A nanobody against the molybdopterin synthase sulfur carrier subunit from Thermocladium: changes at the interface

The target is the molybdopterin synthase sulfur carrier subunit from Thermocladium; the sequence shown may be one domain of it.

Target sequence: MRIKVWFLATLFNLAGDLWINMAVPDGATINDLLQAISNIKPAVIHAVMDGERLKRDYIITVNGRDIAFLSGSMTVLREGDEVAIFPSLILS

Starting binder, a nanobody: EVQLVESGGGLVQAGGSLRLFCAASGFTSDDYPAAWLRQAPGKRREWVALILSNGSTLYADSVKDRFTISRDNAKNTVSLQMNSLKPEDTAIYFCARQDDNGNPLWGQGTQVTVSS

Modelled complex:
């Protein structure tokens, strides 16, 4: 199945692309997508991940919904889903 | 042939408002995602706003609550309403969409200048 991935804010410059199309197996999760991205954009994954976990100052949305309000990294993707990855740090 | 044309730029005083338009021709897709980016003098092009296929919107922190992206599928246009403008918003503004091959498609840009 095909997933559109957007690299927003500071990730746009790091990735060198505003978006990419990814082919992933049917039933793939966000975790599977992140692993697939690491094969082509490892610098992006190194910036947003702390080991196997997304860093707290980064957000992933699926069709505009933060995965924190879904199943997190185990959120299942569907054909044509639009995934956005970006930093969002509320002022400290 | 697909073309993007931005319009609506100009000179505005700080605190003012401006509405940008991005017209696409040659597209038949109703719900393509679209983005606005900007490039200030001496800086890299930076993302400003994104509207997704389902109409959900995302904004850069620097413009959140001041800018609103919207899409009119009947007119095949995307617009950016910019309120509470600051001199830091001075830039060339570009709209972007994906062509059929997945490559980015950009307009020529429209200049926005915000005077203090």
């Amino acid at each position: 199945m095909r997933i559109k991935v957007w690299f927003l804010a500071t990730l746009f410059n790091l990735a060198g692309d505003l978006w990419i199309n990814m082919a992933v197996p049917d039933g793939a999760t966000i975790n599977d997508l992140l692993q697939a991205i690491s094969n082509i954009k490892p610098a992006v994954i190194h910036a947003v991940m702390d080991g196997e976990r997304l860093k707290r100052d980064y957000i992933i949305t699926v069709n505009g919904r933060d995965i924190a309000f879904l199943s997190g990294s185990m959120t299942v993707l569907r054909e044509g889903d639009e995934v956005a990855i970006f930093p969002s740090l509320i002022l400290s | 042939e697909v073309q993007l044309v931005e319009s609506g730029g100009g000179l505005v005083q700080a605190g003012g408002s401006l509405r940008l338009f991005c017209a696409a021709s040659g597209f038949t897709s109703d719900d393509y995602p679209a983005a606005w980016l900007r490039q200030a003098p001496g800086k890299r092009r930076e993302w400003v706003a994104l509207i997704l296929s389902n109409g959900s919107t995302l904004y850069a922190d620097s413009v959140k609550d001041r800018f609103t992206i919207s899409r009119d599928n009947a007119k095949n246009t995307v617009s950016l309403q910019m309120n509470s403008l600051k001199p830091e918003d001075t830039a060339i503004y570009f709209c972007a969409r994906q062509d059929d091959n997945g490559n980015p498609l950009w307009g020529q840009g429209t200049q926005v200048t915000v005077s203090s």

The structures and the changes in binding described here are a computational model's predictions, not laboratory observations.

The grip of the Pro33→Arg variant on the target was predicted to loosen greatly. Residue 33, counting straight along the chain, sits in the binder's CDR1, where the proline of the starting design, the first baseline, lay against the target's Trp6. No reliable placement was predicted for the arginine, so its new contacts are unknown. A long, charged side chain is probably a poor stand-in for a compact, nonpolar one against that tryptophan. The starting design remained the baseline.

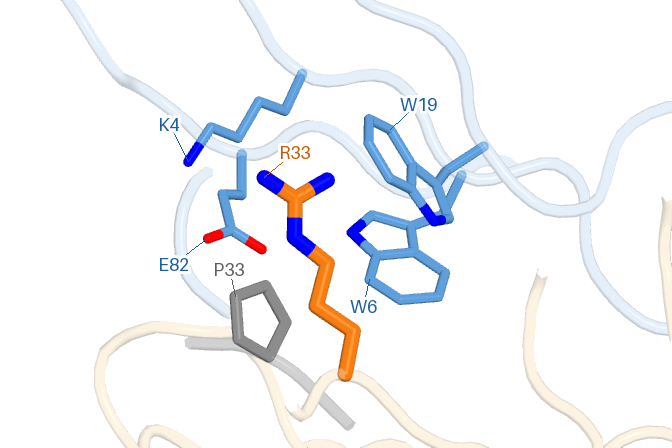
Close-up of Pro33→Arg, with the old side chain in gray, the new one in orange and the target's Lys4, Trp6, Trp19 and Glu82 in blue. These views use one predicted model apiece and draw its polar contacts as dashes; only those that persist from model to model count as bonds in the text.

Leu50→Phe was predicted to render the binder much less potent at binding the target. Leu50, in the binder's CDR2, nestled against the target's Trp6 and Leu8. The phenylalanine could not be placed with confidence. It is just as greasy as leucine but larger, so the likeliest problem is size rather than polarity. The baseline was unchanged.

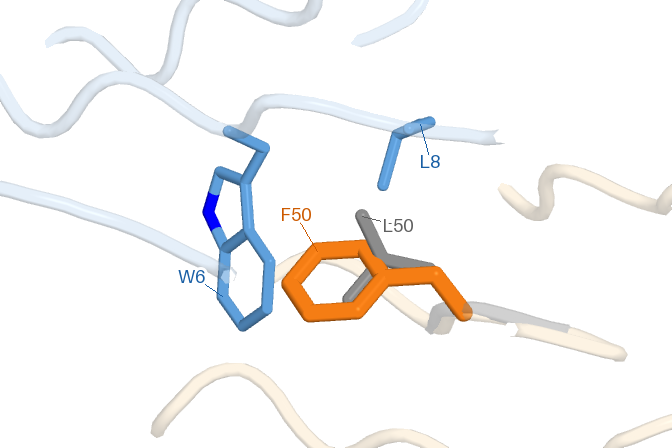
Close-up of Leu50→Phe, laid onto the earlier design's pose, with the target's Trp6 and Leu8.

Bearing the Ala35→Ile/Gln98→Trp substitutions, the binder was predicted to bind the target much less strongly. Ala35, in CDR1, had only slight contact with the target's Trp6 and Leu18. Gln98, in CDR3, did more: it hydrogen-bonded to the target's Lys4 and Trp19 and also lay against Trp19. Neither new side chain had a trustworthy position in the model. Both are considerably bulkier than the residues they replaced, which may have been the trouble, but the pair cannot be separated. The starting design was kept.

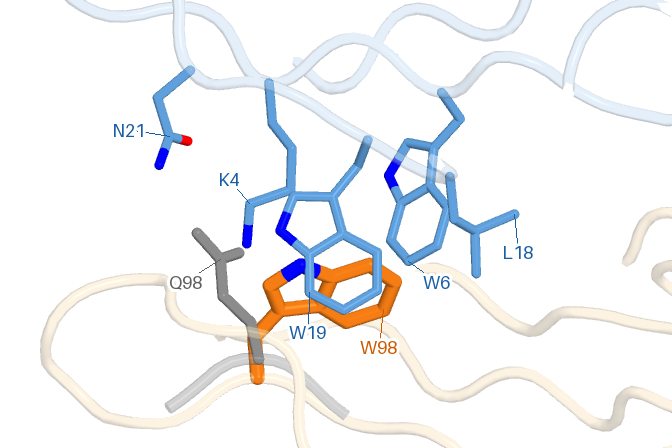
Close-up of Gln98→Trp, laid onto the earlier design's pose, with the target's Lys4, Trp6, Leu18, Trp19 and Asn21.

Of the two, the baseline and the Leu50→Ile variant, the better binder of the target was predicted to be the baseline, by a plain margin. The leucine's contacts with the target's Trp6 and Leu8 were again at stake, and the model gave no dependable position for the isoleucine. Leucine and isoleucine have the same atoms and the same greasy character, differing only in where the chain branches. The result therefore suggests that this spot is sensitive to side-chain shape. Leu50 stayed.

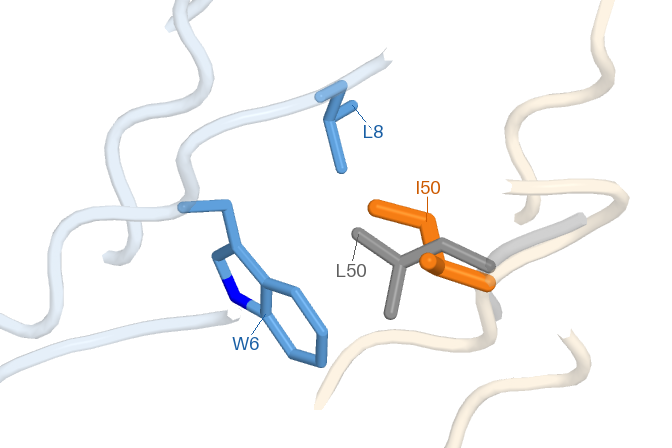
Close-up of Leu50→Ile, with the target's Trp6 and Leu8.

What the Ser56→Thr/Gln98→Leu variant did to binding, relative to the baseline, was predicted to be a large reduction. In CDR2, the side chain of Ser56 hydrogen-bonded to the backbone of the target's Asn63, while Gln98 made its polar contacts with the target's Lys4 and Trp19. How the replacements would sit was unclear. Threonine keeps serine's hydroxyl, whereas leucine cannot hydrogen-bond through its side chain at all, so the change at 98 is the more natural suspect, though the pair leaves this unproven. Neither change was carried forward.

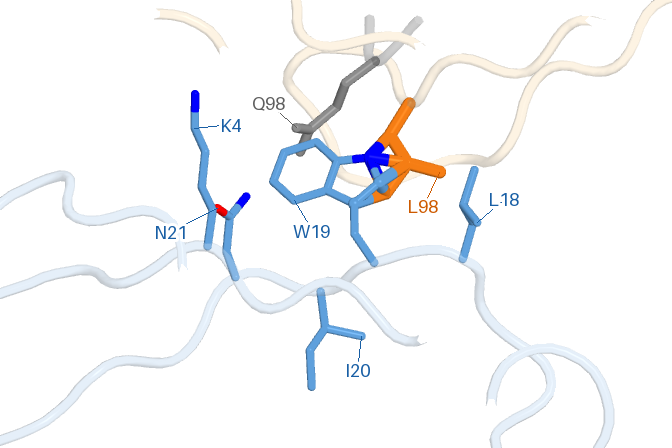
Close-up of Gln98→Leu, with the target's Lys4, Leu18, Trp19, Ile20 and Asn21.

If Pro33→Gln/Gly102→Thr were made, binding to the target was likely to be much poorer, according to the model. Pro33 lay against the target's Trp6, and Gly102, in CDR3, came only lightly into contact with the target's Trp19 and Asn21. The new residues had no settled placement. Glutamine, like the arginine tried earlier, puts a longer, polar chain where a compact nonpolar one had faced the tryptophan, and that may have contributed. What the threonine did cannot be told apart. The baseline held.

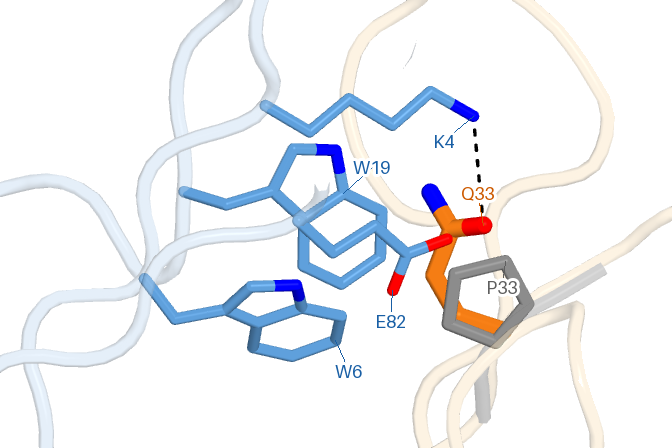
Close-up of Pro33→Gln, with the target's Lys4, Trp6, Trp19 and Glu82.

The grip of the Arg97→Phe/Pro104→Leu variant on the target was predicted to loosen greatly. Both positions are in CDR3 and both face the target's Trp19, which Arg97 met only slightly and Pro104 met more fully. The modelled pose was too uncertain to show what the new side chains would touch. Two greasy residues beside a tryptophan might have seemed compatible, and the contacts do not explain why the candidate fared so badly. The starting residues were retained.

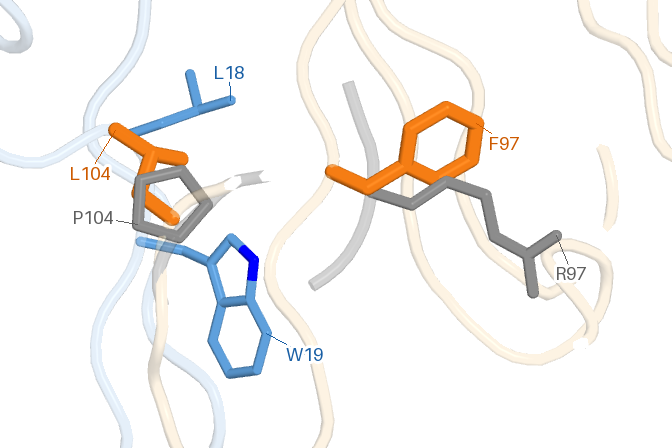
Close-up of Arg97→Phe/Pro104→Leu, with the target's Leu18 and Trp19.

Ser56→Arg/Leu58→Pro was predicted to render the binder much less potent at binding the target. Ser56 supplied the hydrogen bond to the backbone of the target's Asn63, and its CDR2 neighbour Leu58 lay against the target's Phe86. No convincing arrangement emerged for either replacement. Arginine is far larger than serine, and proline is shorter than leucine, so either could have disturbed this stretch; the pair does not say which. The baseline was not replaced.

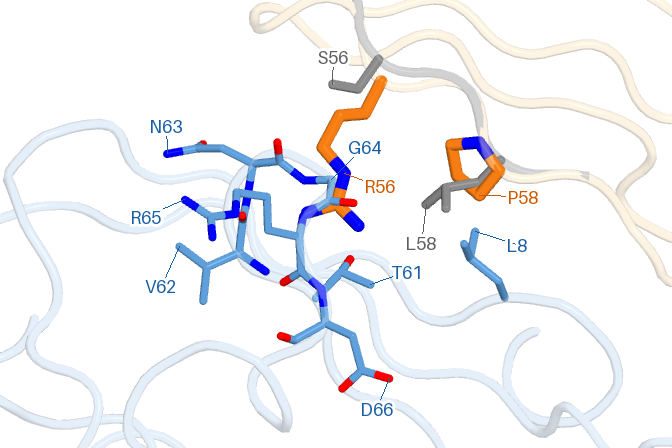
Close-up of Ser56→Arg/Leu58→Pro, laid onto the earlier design's pose, with the target's Leu8, Thr61, Val62, Asn63, Gly64, Arg65 and Asp66.

Bearing the Ser56→Gly/Gly102→Leu substitutions, the binder was predicted to bind the target plainly less strongly. Glycine has no side chain with which to keep serine's hydrogen bond to the backbone of the target's Asn63. At 102, leucine put a greasy side chain where glycine had just grazed the target's Trp19 and Asn21. The model could not settle where the new residues would lie, so the loss cannot be pinned on either one. The starting design carried on as the baseline.

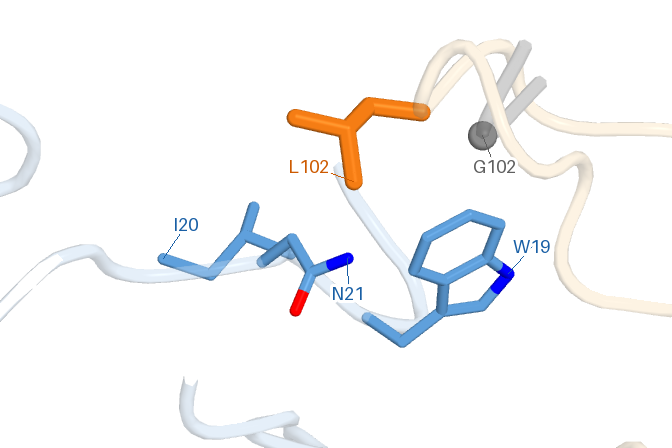
Close-up of Gly102→Leu, with the target's Trp19, Ile20 and Asn21.

Of the two, the baseline and the Ser56→Ala/Gln98→Asp variant, the better binder of the target was predicted to be the variant. Ala56 gave up serine's hydrogen bond and was left with slight contact to the target's Asn63 and Gly64. Asp98 formed a salt bridge with the target's Lys4 and still lay against Trp19. Elsewhere, the binder's Pro33 gained contact with the target's Lys4, and its Asp61 with the target's Leu89. The gain probably owes something to the negative charge meeting the lysine, though the two changes were not tested apart. This candidate became the new baseline.

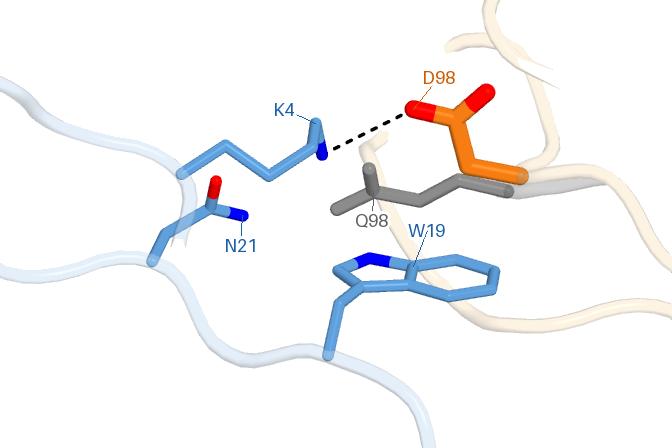
Close-up of Gln98→Asp, with the target's Lys4, Trp19 and Asn21.

What the Ser53→Thr/Gly102→Phe variant did to binding, relative to the new baseline, was predicted to be an improvement. Thr53, in CDR2, kept both of serine's hydrogen bonds to the target's Glu82, one from the binder's backbone and one from the side chain. Phe102 lay against the target's Arg2 and Asn21, and its backbone hydrogen-bonded to Asn21. The binder's Ala96 also came up against the target's Trp19, and Asp98 added a hydrogen bond to Asn21. The larger surface of phenylalanine is a reasonable explanation, but the threonine cannot be ruled out. Both changes entered the baseline.

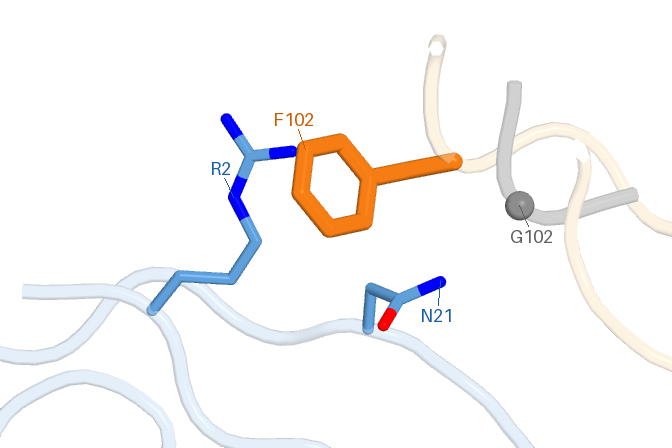
Close-up of Gly102→Phe, with the target's Arg2 and Asn21.

If Asp98→Glu/Phe102→Gly were made, binding to the target was likely to be comparable, the model indicated. Glu98 kept every listed contact of Asp98: the salt bridge with the target's Lys4, the hydrogen bonds to Trp19 and Asn21, and the packing against Trp19. Gly102 lost phenylalanine's contacts with Arg2 and Asn21 and only brushed Trp19, while the binder's Ala96 lost its contact with Trp19. Either those lost contacts were worth little or glutamate made up for them; the pair cannot decide. The baseline kept Asp98 and Phe102.

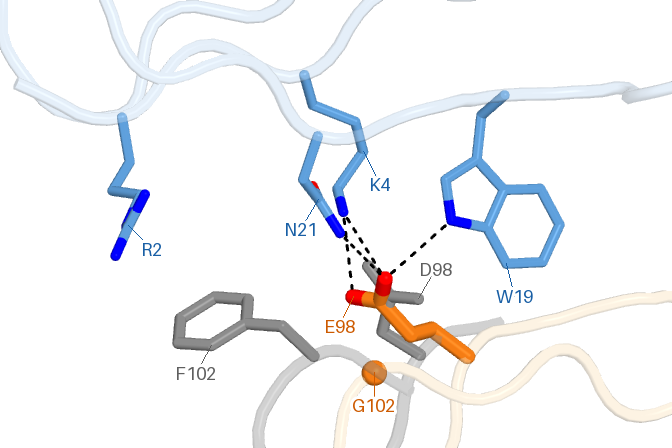
Close-up of Asp98→Glu/Phe102→Gly, with the target's Arg2, Lys4, Trp19 and Asn21.

The grip of the Asp98→Leu variant on the target was predicted to loosen greatly. This was a single change, so the loss belongs to position 98 alone. The aspartate had paired with the target's Lys4, hydrogen-bonded to Trp19 and Asn21, and rested against Trp19. The leucine had no reliable modelled position, but it carries neither charge nor hydrogen-bonding groups in its side chain, which probably accounts for much of the drop. Asp98 stayed.

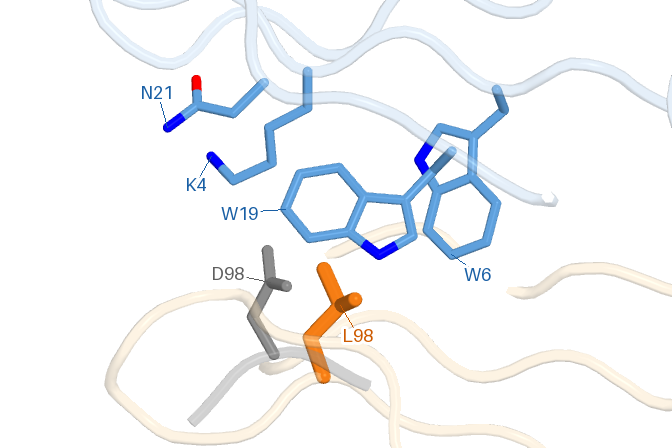
Close-up of Asp98→Leu, with the target's Lys4, Trp6, Trp19 and Asn21.

Thr53→Lys/Asp98→Leu was predicted to render the binder much less potent at binding the target. At 53, lysine replaced the threonine that hydrogen-bonded to the target's Glu82, and leucine again took the place of the aspartate facing Lys4. Where either would settle was not clear. The leucine had already been costly by itself and may explain this result too, so little can be learned about the lysine. The baseline was unaltered.

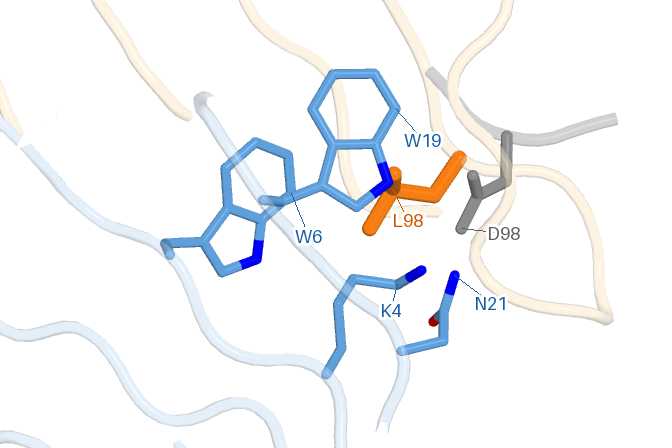
Close-up of Asp98→Leu in the Thr53→Lys/Asp98→Leu candidate, laid onto the earlier design's pose, with the target's Lys4, Trp6, Trp19 and Asn21.

Bearing the Thr53→His/Asn54→Leu substitutions, the binder was predicted to bind the target much less strongly. Here the new contacts were modelled. His53 kept both hydrogen bonds to the target's Glu82 and also lay against it. Leu54, in CDR2, lost the bond that asparagine's side chain had made to the backbone of the target's Asn63, and packed against that residue instead. The binder's Arg44 and Leu52 even gained contacts, with the target's Asn13 and Trp6. The lost polar bond at 54 may have hurt, but the contacts do not account for so large a drop. Thr53 and Asn54 remained.

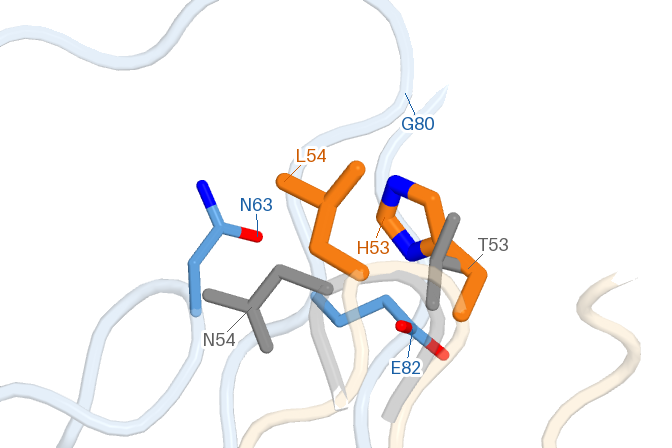
Close-up of Thr53→His/Asn54→Leu, with the target's Asn63, Gly80 and Glu82.

Of the two, the baseline and the Leu58→Tyr variant, the better binder of the target was predicted to be the variant. Leu58 had by then been resting against the target's Leu8 and Phe86. Tyr58 kept both contacts, added Ala84, and hydrogen-bonded to Thr61 and to the backbone of Gly64. Tyrosine offers a broad aromatic face along with a polar hydroxyl, which probably suits a patch with both greasy and polar partners. As a lone change, it earns the predicted gain itself. Tyr58 joined the baseline.

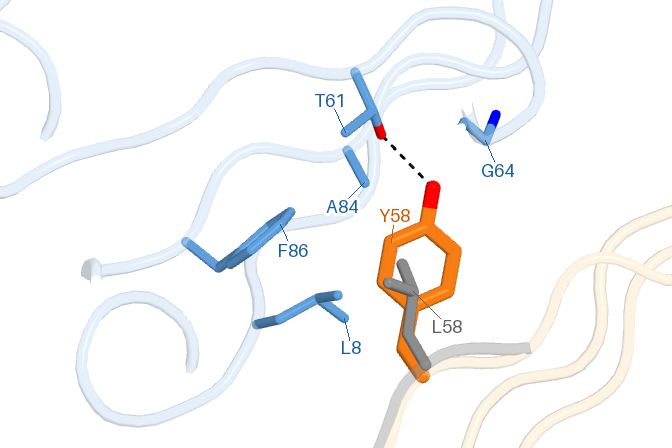
Close-up of Leu58→Tyr, with the target's Leu8, Thr61, Gly64, Ala84 and Phe86.

What the Tyr58→Asp/Asp98→Asn variant did to binding, relative to the baseline, was predicted to be a large reduction. Asp58 replaced the tyrosine that touched the target's Leu8, Ala84 and Phe86 and bonded to Thr61 and Gly64; Asn98 replaced the partner of Lys4. Neither was placed with confidence. Aspartate lacks tyrosine's aromatic ring, and asparagine lacks the charge needed for a salt bridge, so both changes plausibly cost something, in unknown shares. Tyr58 and Asp98 were kept.

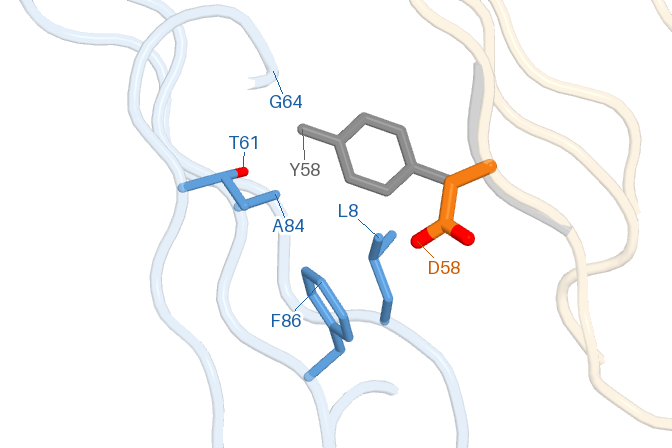
Close-up of Tyr58→Asp, laid onto the earlier design's pose, with the target's Leu8, Thr61, Gly64, Ala84 and Phe86.

If Thr53→Ser/Asp98→Leu were made, binding to the target was likely to be much poorer, by the model's reckoning. Ser53 kept its side-chain hydrogen bond to the target's Glu82 but lost the backbone one. Leu98 lay against the target's Trp6 and Trp19, without the salt bridge to Lys4 or the hydrogen bonds to Trp19 and Asn21. The binder's Arg45 and Phe102 gained contacts with the target's Asn13 and Lys4, while Pro33, Ala35 and Leu37 lost theirs with Lys4, Trp6 and Leu18. Greasy packing at 98 apparently did not repay the lost charge pairing. The baseline stood.

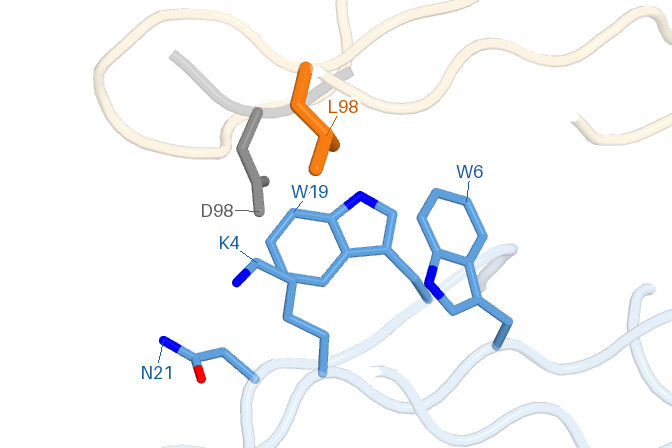
Close-up of Asp98→Leu in the Thr53→Ser/Asp98→Leu candidate, with the target's Lys4, Trp6, Trp19 and Asn21.

The best design overall was therefore the one completed by Leu58→Tyr, which also carried Ser53→Thr, Ser56→Ala, Gln98→Asp and Gly102→Phe. It was predicted to bind far more strongly than the starting design, with a confidently modelled interface.

Final binder: EVQLVESGGGLVQAGGSLRLFCAASGFTSDDYPAAWLRQAPGKRREWVALILTNGATYYADSVKDRFTISRDNAKNTVSLQMNSLKPEDTAIYFCARDDDNFNPLWGQGTQVTVSS

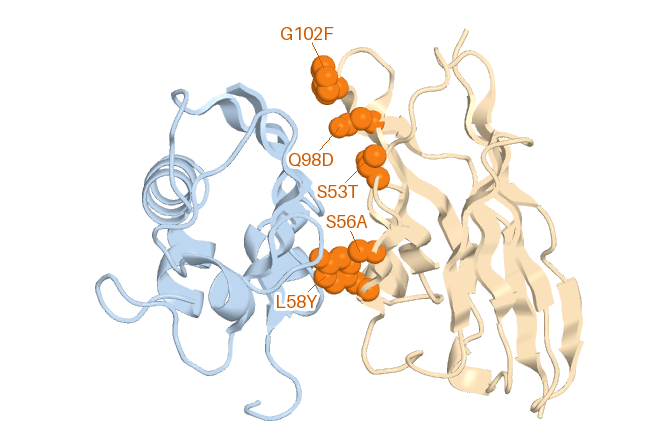
The whole final complex, with the target in pale blue, the binder in pale orange and the side chains that differ from the start as orange spheres.

For this target, the predictions most clearly favor an acidic side chain at binder position 98, facing the target's Lys4 and Trp19. Aspartate served well and glutamate looked comparable alongside another change, whereas leucine was costly even alone. Position 58 favors tyrosine, which can cover the target's Leu8, Ala84 and Phe86 while reaching polar partners; proline and aspartate there appeared only in weaker pairs. Position 50 favors leucine itself, since both a larger and a differently branched greasy residue were predicted to weaken binding against Trp6 and Leu8.

At 33, the compact proline is favored over arginine, and probably over glutamine, beside Trp6. Threonine or serine at 53 can hydrogen-bond to the target's Glu82, and asparagine at 54 can bond to the backbone of Asn63, but replacements at these two positions were tried only in pairs. Alanine was acceptable at 56 in a better design, so serine's hydrogen bond there does not seem essential. Phenylalanine at 102 is a tentative choice: it arrived with a gain, yet returning to glycine alongside glutamate at 98 cost nothing clear. What the predictions advise against is giving up the negative charge opposite Lys4, or reshaping the snug, greasy contacts around Trp6.